# Fitting a helical minibinder to the N-terminal domain of DjlA

The site on this target, the co-chaperone DjlA N-terminal domain-containing protein from Opitutaceae, mixes nonpolar side chains with charged groups and hydroxyls. A binder has to cover the greasy parts while repaying the cost of stripping water from the polar ones. Here a 65-residue minibinder meets the site mainly through its second helix.

Target sequence: MSFRKVEKPKAPLPQKEREAIVDLLHLCLYADAHIALNEGEVVSDLVETIGWDTNLSFSSYESKSIAAARAAKESPAAKQEFLSFAAERLQTKESQTLALDVCKRLFYADGSTAENESALLAEIRAALKK

Starting binder: MSEYERIVEEVREEVKTVSDNMLHFMRLASYIIIDKGREEGEKGLEEMGMKALAVVEAQIAKREQ

Folding the sequences together gives this model.
């Protein structure tokens, strides 16, 4: 049950943690191209669960985040910078657990356990444990 | 008409009524389609993705006015 549903945080997340989780969500979606078209409702639910500061443009942030995720797919150096920046913003056990749960929920949305998804999840887990 | 052209026409209609969250997902999906078309050497898929992206971005811009 916990792998299929992400628990809403008990308190609103700091905005930089929300941004980091959205970055990881985009990295996961972008890296796993074959399933992205069928996951719109899952992604919408995850974004709603994470929340957003109503004073800040999600569209503006999303545009930058997608560009960064595309760059991270194309370059191992950009990927390490992307993951390091996400880890800098996710400094509590609670935020790290939530970030991993979001990524897992996405990968389980189509029942996939592809090797590239497992490898990416391991990279994310390693980056966050630093 | 090709299947890809039919899909772009459906995107043109859907963007008028979908939620903001779904519209943003469609933008991301369009980028993924473009890059998949390039990676696989399928120009029709890449072009479909580019047309869909243009439609989605125009709607996002319109909603933010």
């Amino acid at each position: 049950m916990s792998f299929r549903k992400v628990e809403k945080p008990k308190a609103p997340l700091p905005q930089k943690e929300r941004e980091a989780i959205v970055d990881l969500l985009h990295l996961c979606l972008y890296a796993d191209a074959h399933i992205a078209l069928n996951e719109g409702e899952v992604v919408s639910d995850l974004v709603e669960t994470i929340g957003w500061d109503t004073n800040l443009s999600f569209s503006s942030y999303e545009s930058k985040s997608i560009a960064a995720a595309r760059a991270a797919k194309e370059s191992p150096a950009a990927k390490q910078e992307f993951l390091s920046f996400a880890a800098e913003r996710l400094q509590t056990k609670e935020s790290q657990t939530l970030a991993l749960d979001v990524c897992k929920r996405l990968f389980y949305a189509d029942g996939s356990t592809a090797e590239n998804e497992s490898a990416l999840l391991a990279e994310i887990r390693a980056a966050l444990k630093k | 008409m090709s299947e890809y052209e039919r899909i772009v026409e459906e995107v043109r209609e859907e963007v008028k009524t979908v939620s903001d969250n779904m519209l943003h997902f469609m933008r991301l999906a369009s980028y993924i389609i473009i890059d998949k078309g390039r990676e696989e050497g399928e120009k029709g898929l890449e072009e479909m993705g580019m047309k869909a992206l243009a439609v989605v971005e125009a709607q996002i811009a319109k909603r933010e006015q």

Every structure and effect described here is computed, and none is measured. Each design adds one edit to the template, the best design up to that point, and is compared with it.

## The charged patch at target R70

In simulations of the complex, the D35E design is predicted to bind less favorably than the template. Binder D35, on helix 2, hydrogen-bonds to target Y30 and forms a salt bridge with target R70. Glutamate keeps the charge but adds a methylene, and the design has no reliable placement on the target. The longer reach may prevent the carboxylate from serving both partners.

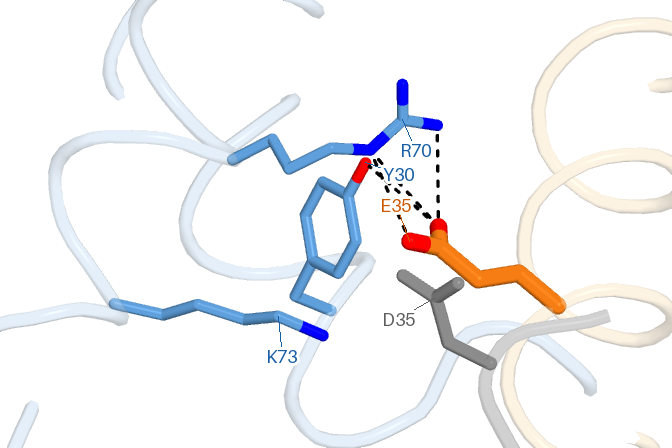
D35E beside target Y30, R70 and K73, with the old side chain in gray, the new one in orange and target residues in blue. Here and below, any dashes link polar atoms that lie close in one sampled model; a bond that most other predictions lack is treated as absent in the text.

Predicted affinity after D35M is reduced. Methionine has no charge to offer target R70 and is a poor hydrogen-bond partner for Y30. The binding arrangement is again uncertain, but the result is consistent with a site that prefers a short acid. The template keeps D35.

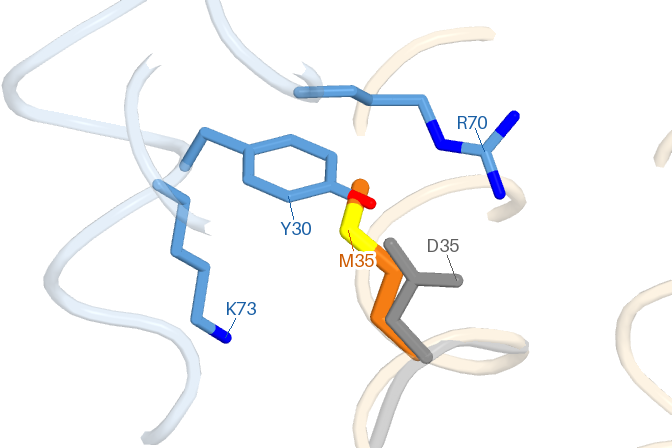
D35M, overlaid on the earlier design's pose, near target Y30, R70 and K73.

## The middle of helix 2 and the periphery

Next comes H24R, which diminishes predicted binding. Binder H24 lies against target F58, S59 and E62 and hydrogen-bonds to E62. Arginine could in principle pair with that glutamate, yet no dependable pose emerges. A compact ring may suit this patch better than a long, flexible cation.

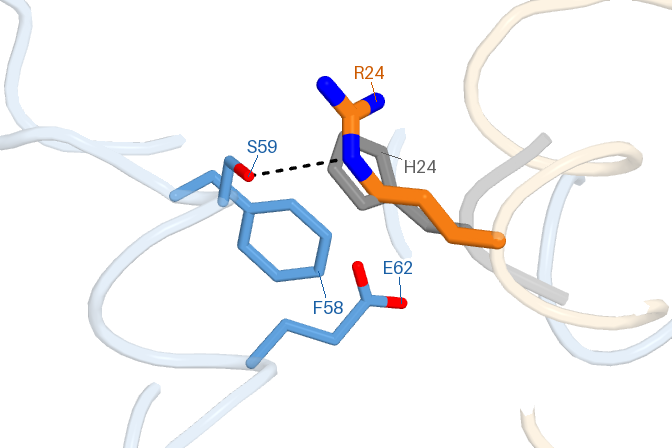
H24R with target F58, S59 and E62.

What E64D does to predicted binding is essentially nothing. Binder E64, at the end of helix 3, only grazes target S57 and S59, and the shorter aspartate holds no lasting contact. There seems to be little to lose here, and the template keeps E64.

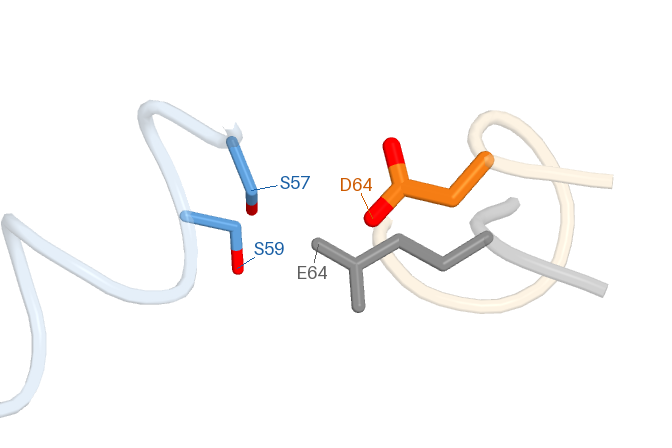
E64D near target S57 and S59.

A29S leaves modelled binding about the same. Binder A29, on helix 2, has no persistent partner, while serine hydrogen-bonds to the backbone of target A36, in a loop. The new bond perhaps just replaces one to water, and the edit is not carried forward.

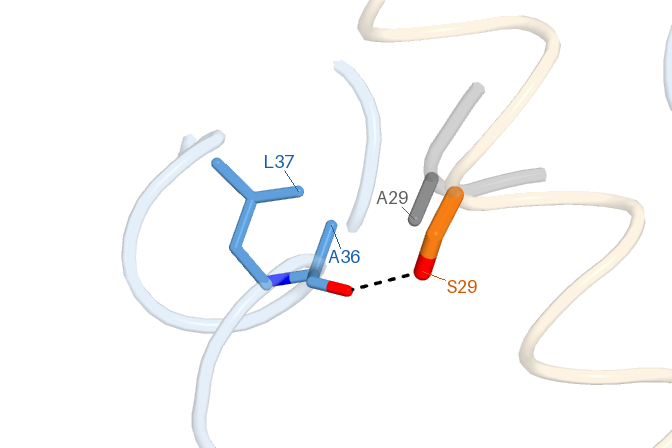
A29S beside target A36 and L37.

If M22R is applied, binding is expected to go down. Binder M22 rests on target G40, where the absence of a side chain lets a neighbor approach the helix backbone. The arginine design cannot be placed with confidence. A strongly hydrated guanidinium is plausibly a poorer cover for this surface than nonpolar methionine.

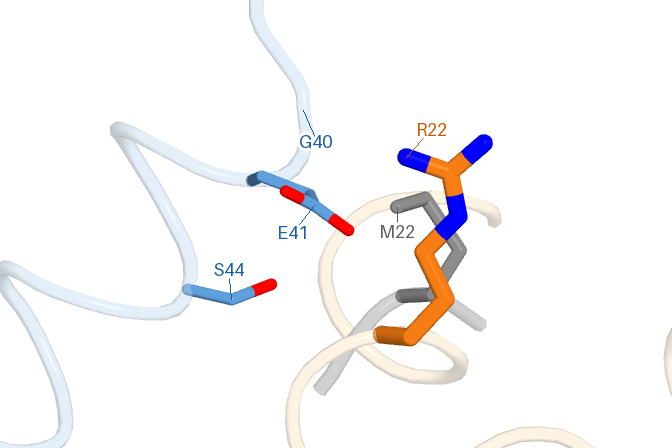
M22R with target G40, E41 and S44.

The E5D design is predicted to bind about as favorably as the template. Position 5 is on binder helix 1, and neither acid holds a contact with the target. Binder D35 picks up packing against target R70, with no evident benefit. The template is still the starting sequence.

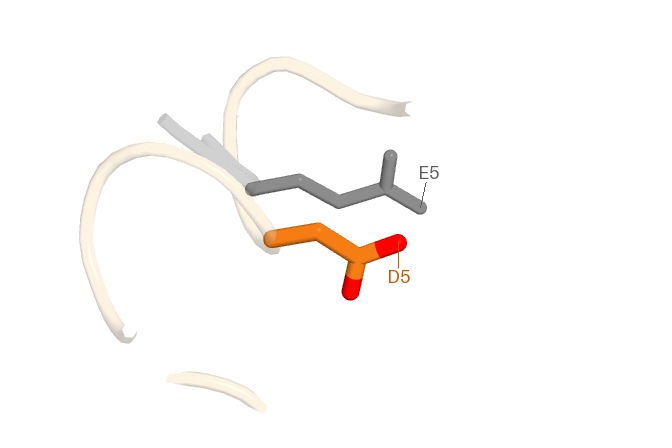
E5D, with no target residue close enough to be drawn.

Predicted affinity after H24F is greatly improved. Phenylalanine lies against the same target residues as histidine, F58, S59 and E62, but gives up the hydrogen bond to E62. The larger, less polar ring probably sheds water more easily and fits better against F58. Together with H24R, this suggests that nonpolar packing matters more here than a polar partner for the glutamate. This design becomes the template.

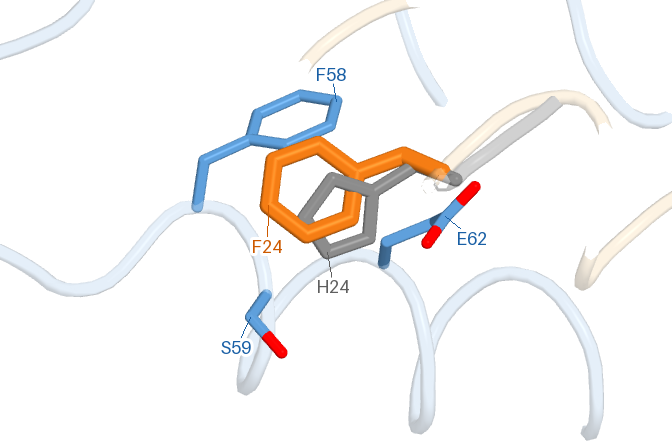
H24F against target F58, S59 and E62.

## Along the contact face of helix 2

Here the edit is D35Q, and predicted binding is sharply diminished. In the template, binder D35 still links target Y30 and R70. Glutamine can hydrogen-bond, but it is longer and neutral, and the design yields no trustworthy pose. Polarity alone appears insufficient at this position.

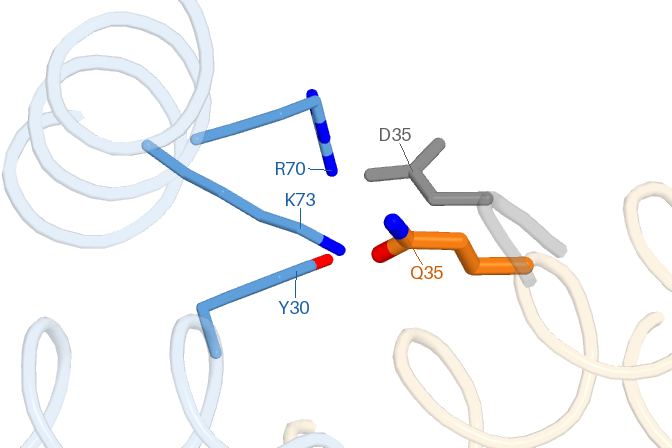
D35Q near target Y30, R70 and K73.

What L28V does to predicted binding is improve it. In the template, binder L28 packs against target H26, L29, Y30 and I66. Valine keeps H26, L29 and I66 but no longer reaches Y30. The contacts alone do not explain the gain, though a smaller nonpolar group may let the helix settle with less crowding. The template now carries both H24F and L28V.

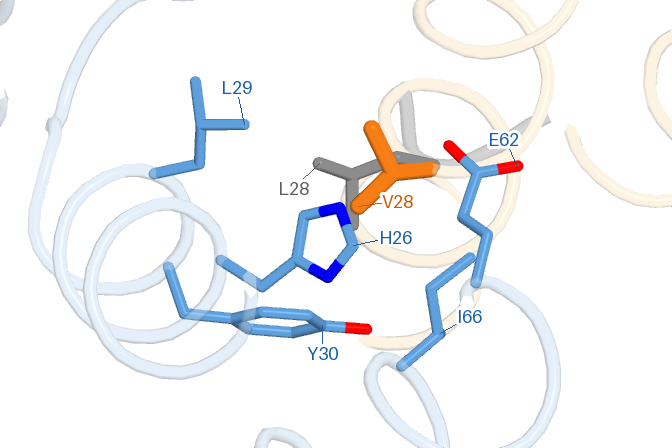
L28V among target H26, L29, Y30, E62 and I66.

M22A makes modelled binding much weaker. In the template, binder M22 spans target G40 and E41, whereas alanine loses both and merely brushes S44. Since arginine also fares poorly, the position seems to need length and nonpolar character together.

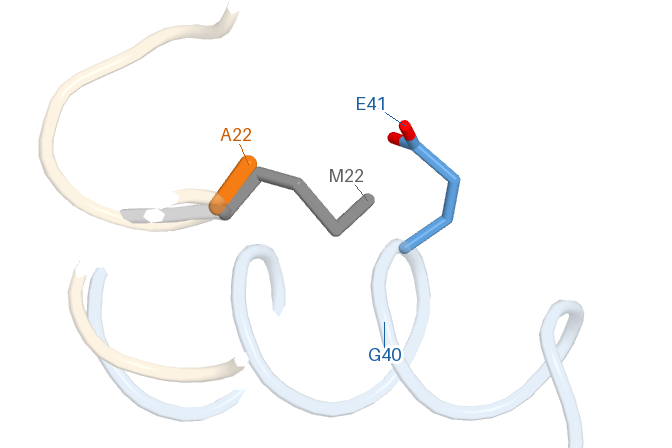
M22A beside target G40 and E41.

If D35E is applied to the current template, binding is expected to drop steeply. Aspartate packs against and hydrogen-bonds to target Y30 while pairing with R70. Glutamate leaves both for packing and a salt bridge with target K73, which brings it near the like charge of target E74. Binder Y31 also loses its packing on R70, while binder V28 gains contact with target E62. The new salt bridge apparently cannot replace the original network. Every substitute tried here is longer than aspartate, so reach may matter as much as charge.

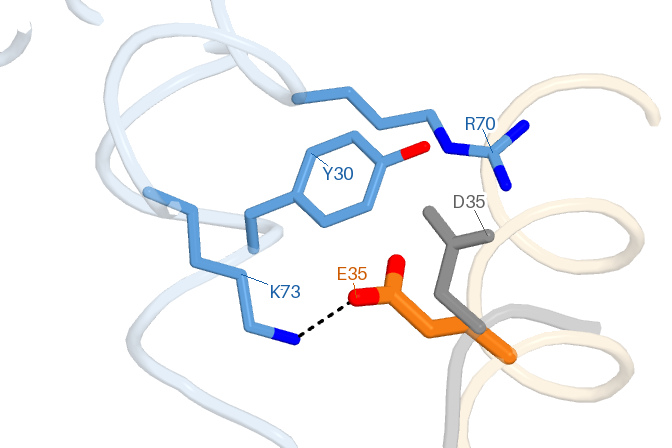
D35E on the updated template, with target Y30, R70 and K73.

In simulations, the F25D design is predicted to bind less favorably than the template. Binder F25 covers target I35, E39, G40 and V43. Aspartate instead lies against target E41, V42 and V43, hydrogen-bonding to the backbone of V42, V43 and S44 and to the S44 side chain. Binder I33 gains contact with target L37, and binder N21 loses target V47. The new hydrogen bonds probably cannot repay the lost aromatic packing and the cost of dehydrating a carboxylate, so F25 stays.

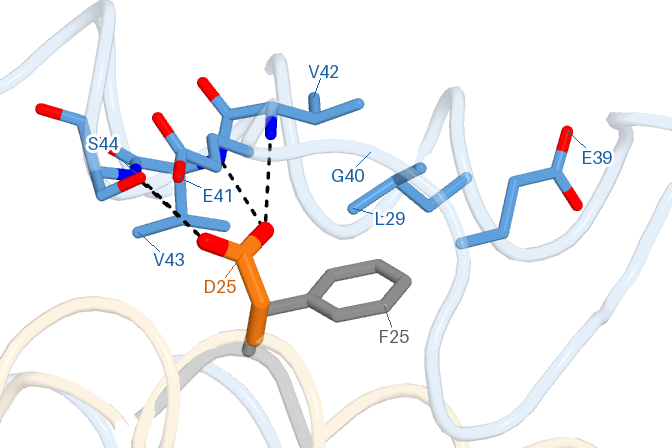
F25D with target L29 and the stretch from E39 to S44.

## The flanks of helix 2

Predicted affinity after K36M is about unchanged. Binder K36 only skims target A33, and methionine does the same. So marginal a contact seems indifferent to charge, and the template keeps lysine.

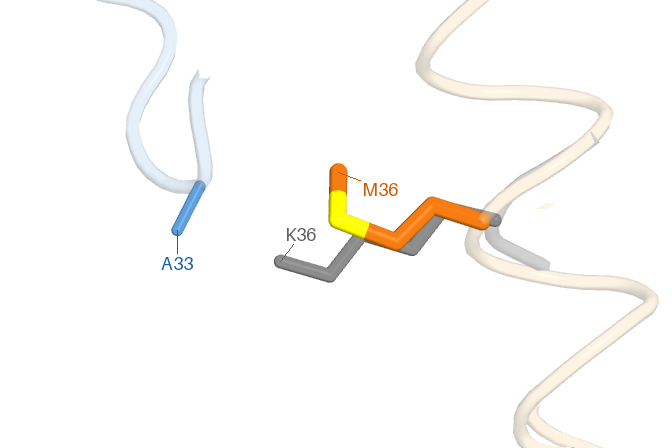
K36M near target A33.

Here R27K is examined, and predicted binding is essentially unaffected. Binder R27 hydrogen-bonds to target S59, including its backbone, and to S63, and forms a salt bridge with E62. Lysine preserves the hydrogen bonds but only packs against E62. Elsewhere, binder N21 gains a hydrogen bond to target E48, binder E64 switches from target S59 to S57, and binder F24 loses its packing on E62. The salt bridge may be dispensable, or these shifts may offset its loss. R27 is retained.

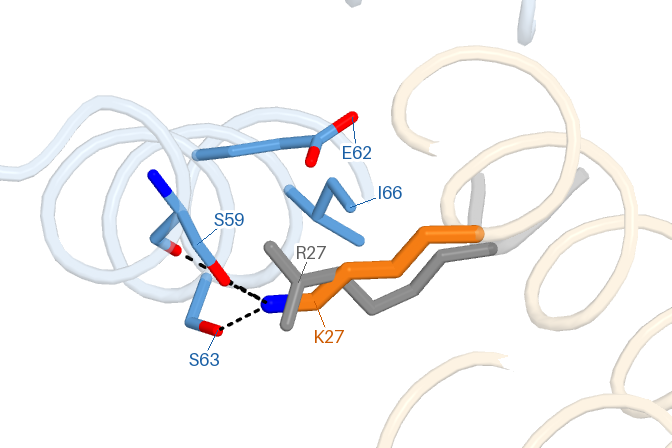
R27K with target S59, E62, S63 and I66.

The computed effect of R38D on binding is negligible. Binder R38 sits close to target R70, a pairing of like charges. Aspartate removes that pairing but finds no stable partner. Water may already screen the repulsion, and the edit is not adopted.

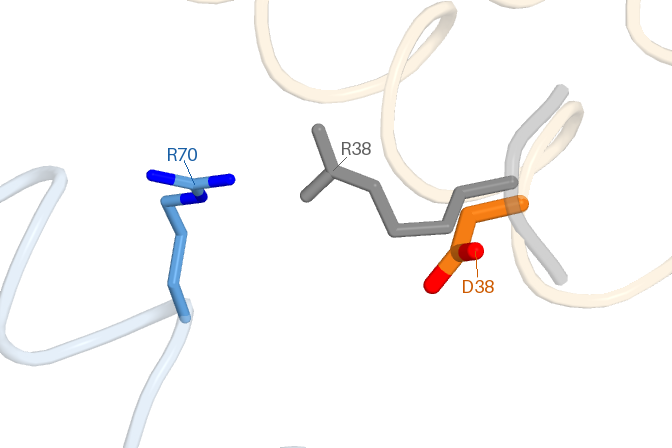
R38D near target R70.

## The interface as a whole

The best design overall is the starting sequence with H24F and L28V. It is predicted to bind far better than the start, and its interface is modelled with confidence.

Final binder: MSEYERIVEEVREEVKTVSDNMLFFMRVASYIIIDKGREEGEKGLEEMGMKALAVVEAQIAKREQ

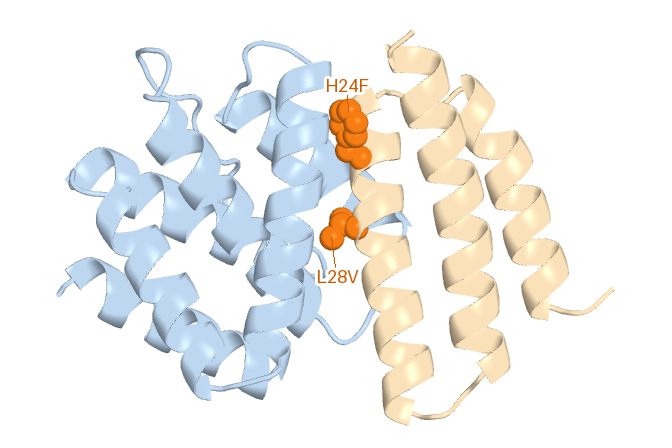
The final complex, with the target in pale blue, the binder in pale orange and the side chains that differ from the start as orange spheres.

The predictions favor a largely nonpolar face on binder helix 2. Position 24 does best with a nonpolar aromatic ring against target F58, and position 28 with a compact valine against target H26, L29 and I66. Position 22 favors a long nonpolar chain over target G40 and E41, and position 25 a phenylalanine over target I35, G40 and V43. Binder N21, Y31 and I32 add packing, though no edit tests them.

Among the polar contacts, the predictions favor aspartate at binder position 35, linking target Y30 and R70, and accept arginine or lysine at 27, bonding to target S59 and S63. The edits tried at binder positions 5, 29, 36, 38 and 64 make little computed difference. The choices to avoid are charges at 22, 24 or 25, a side chain as short as alanine at 22, and longer side chains at 35, even an acidic one.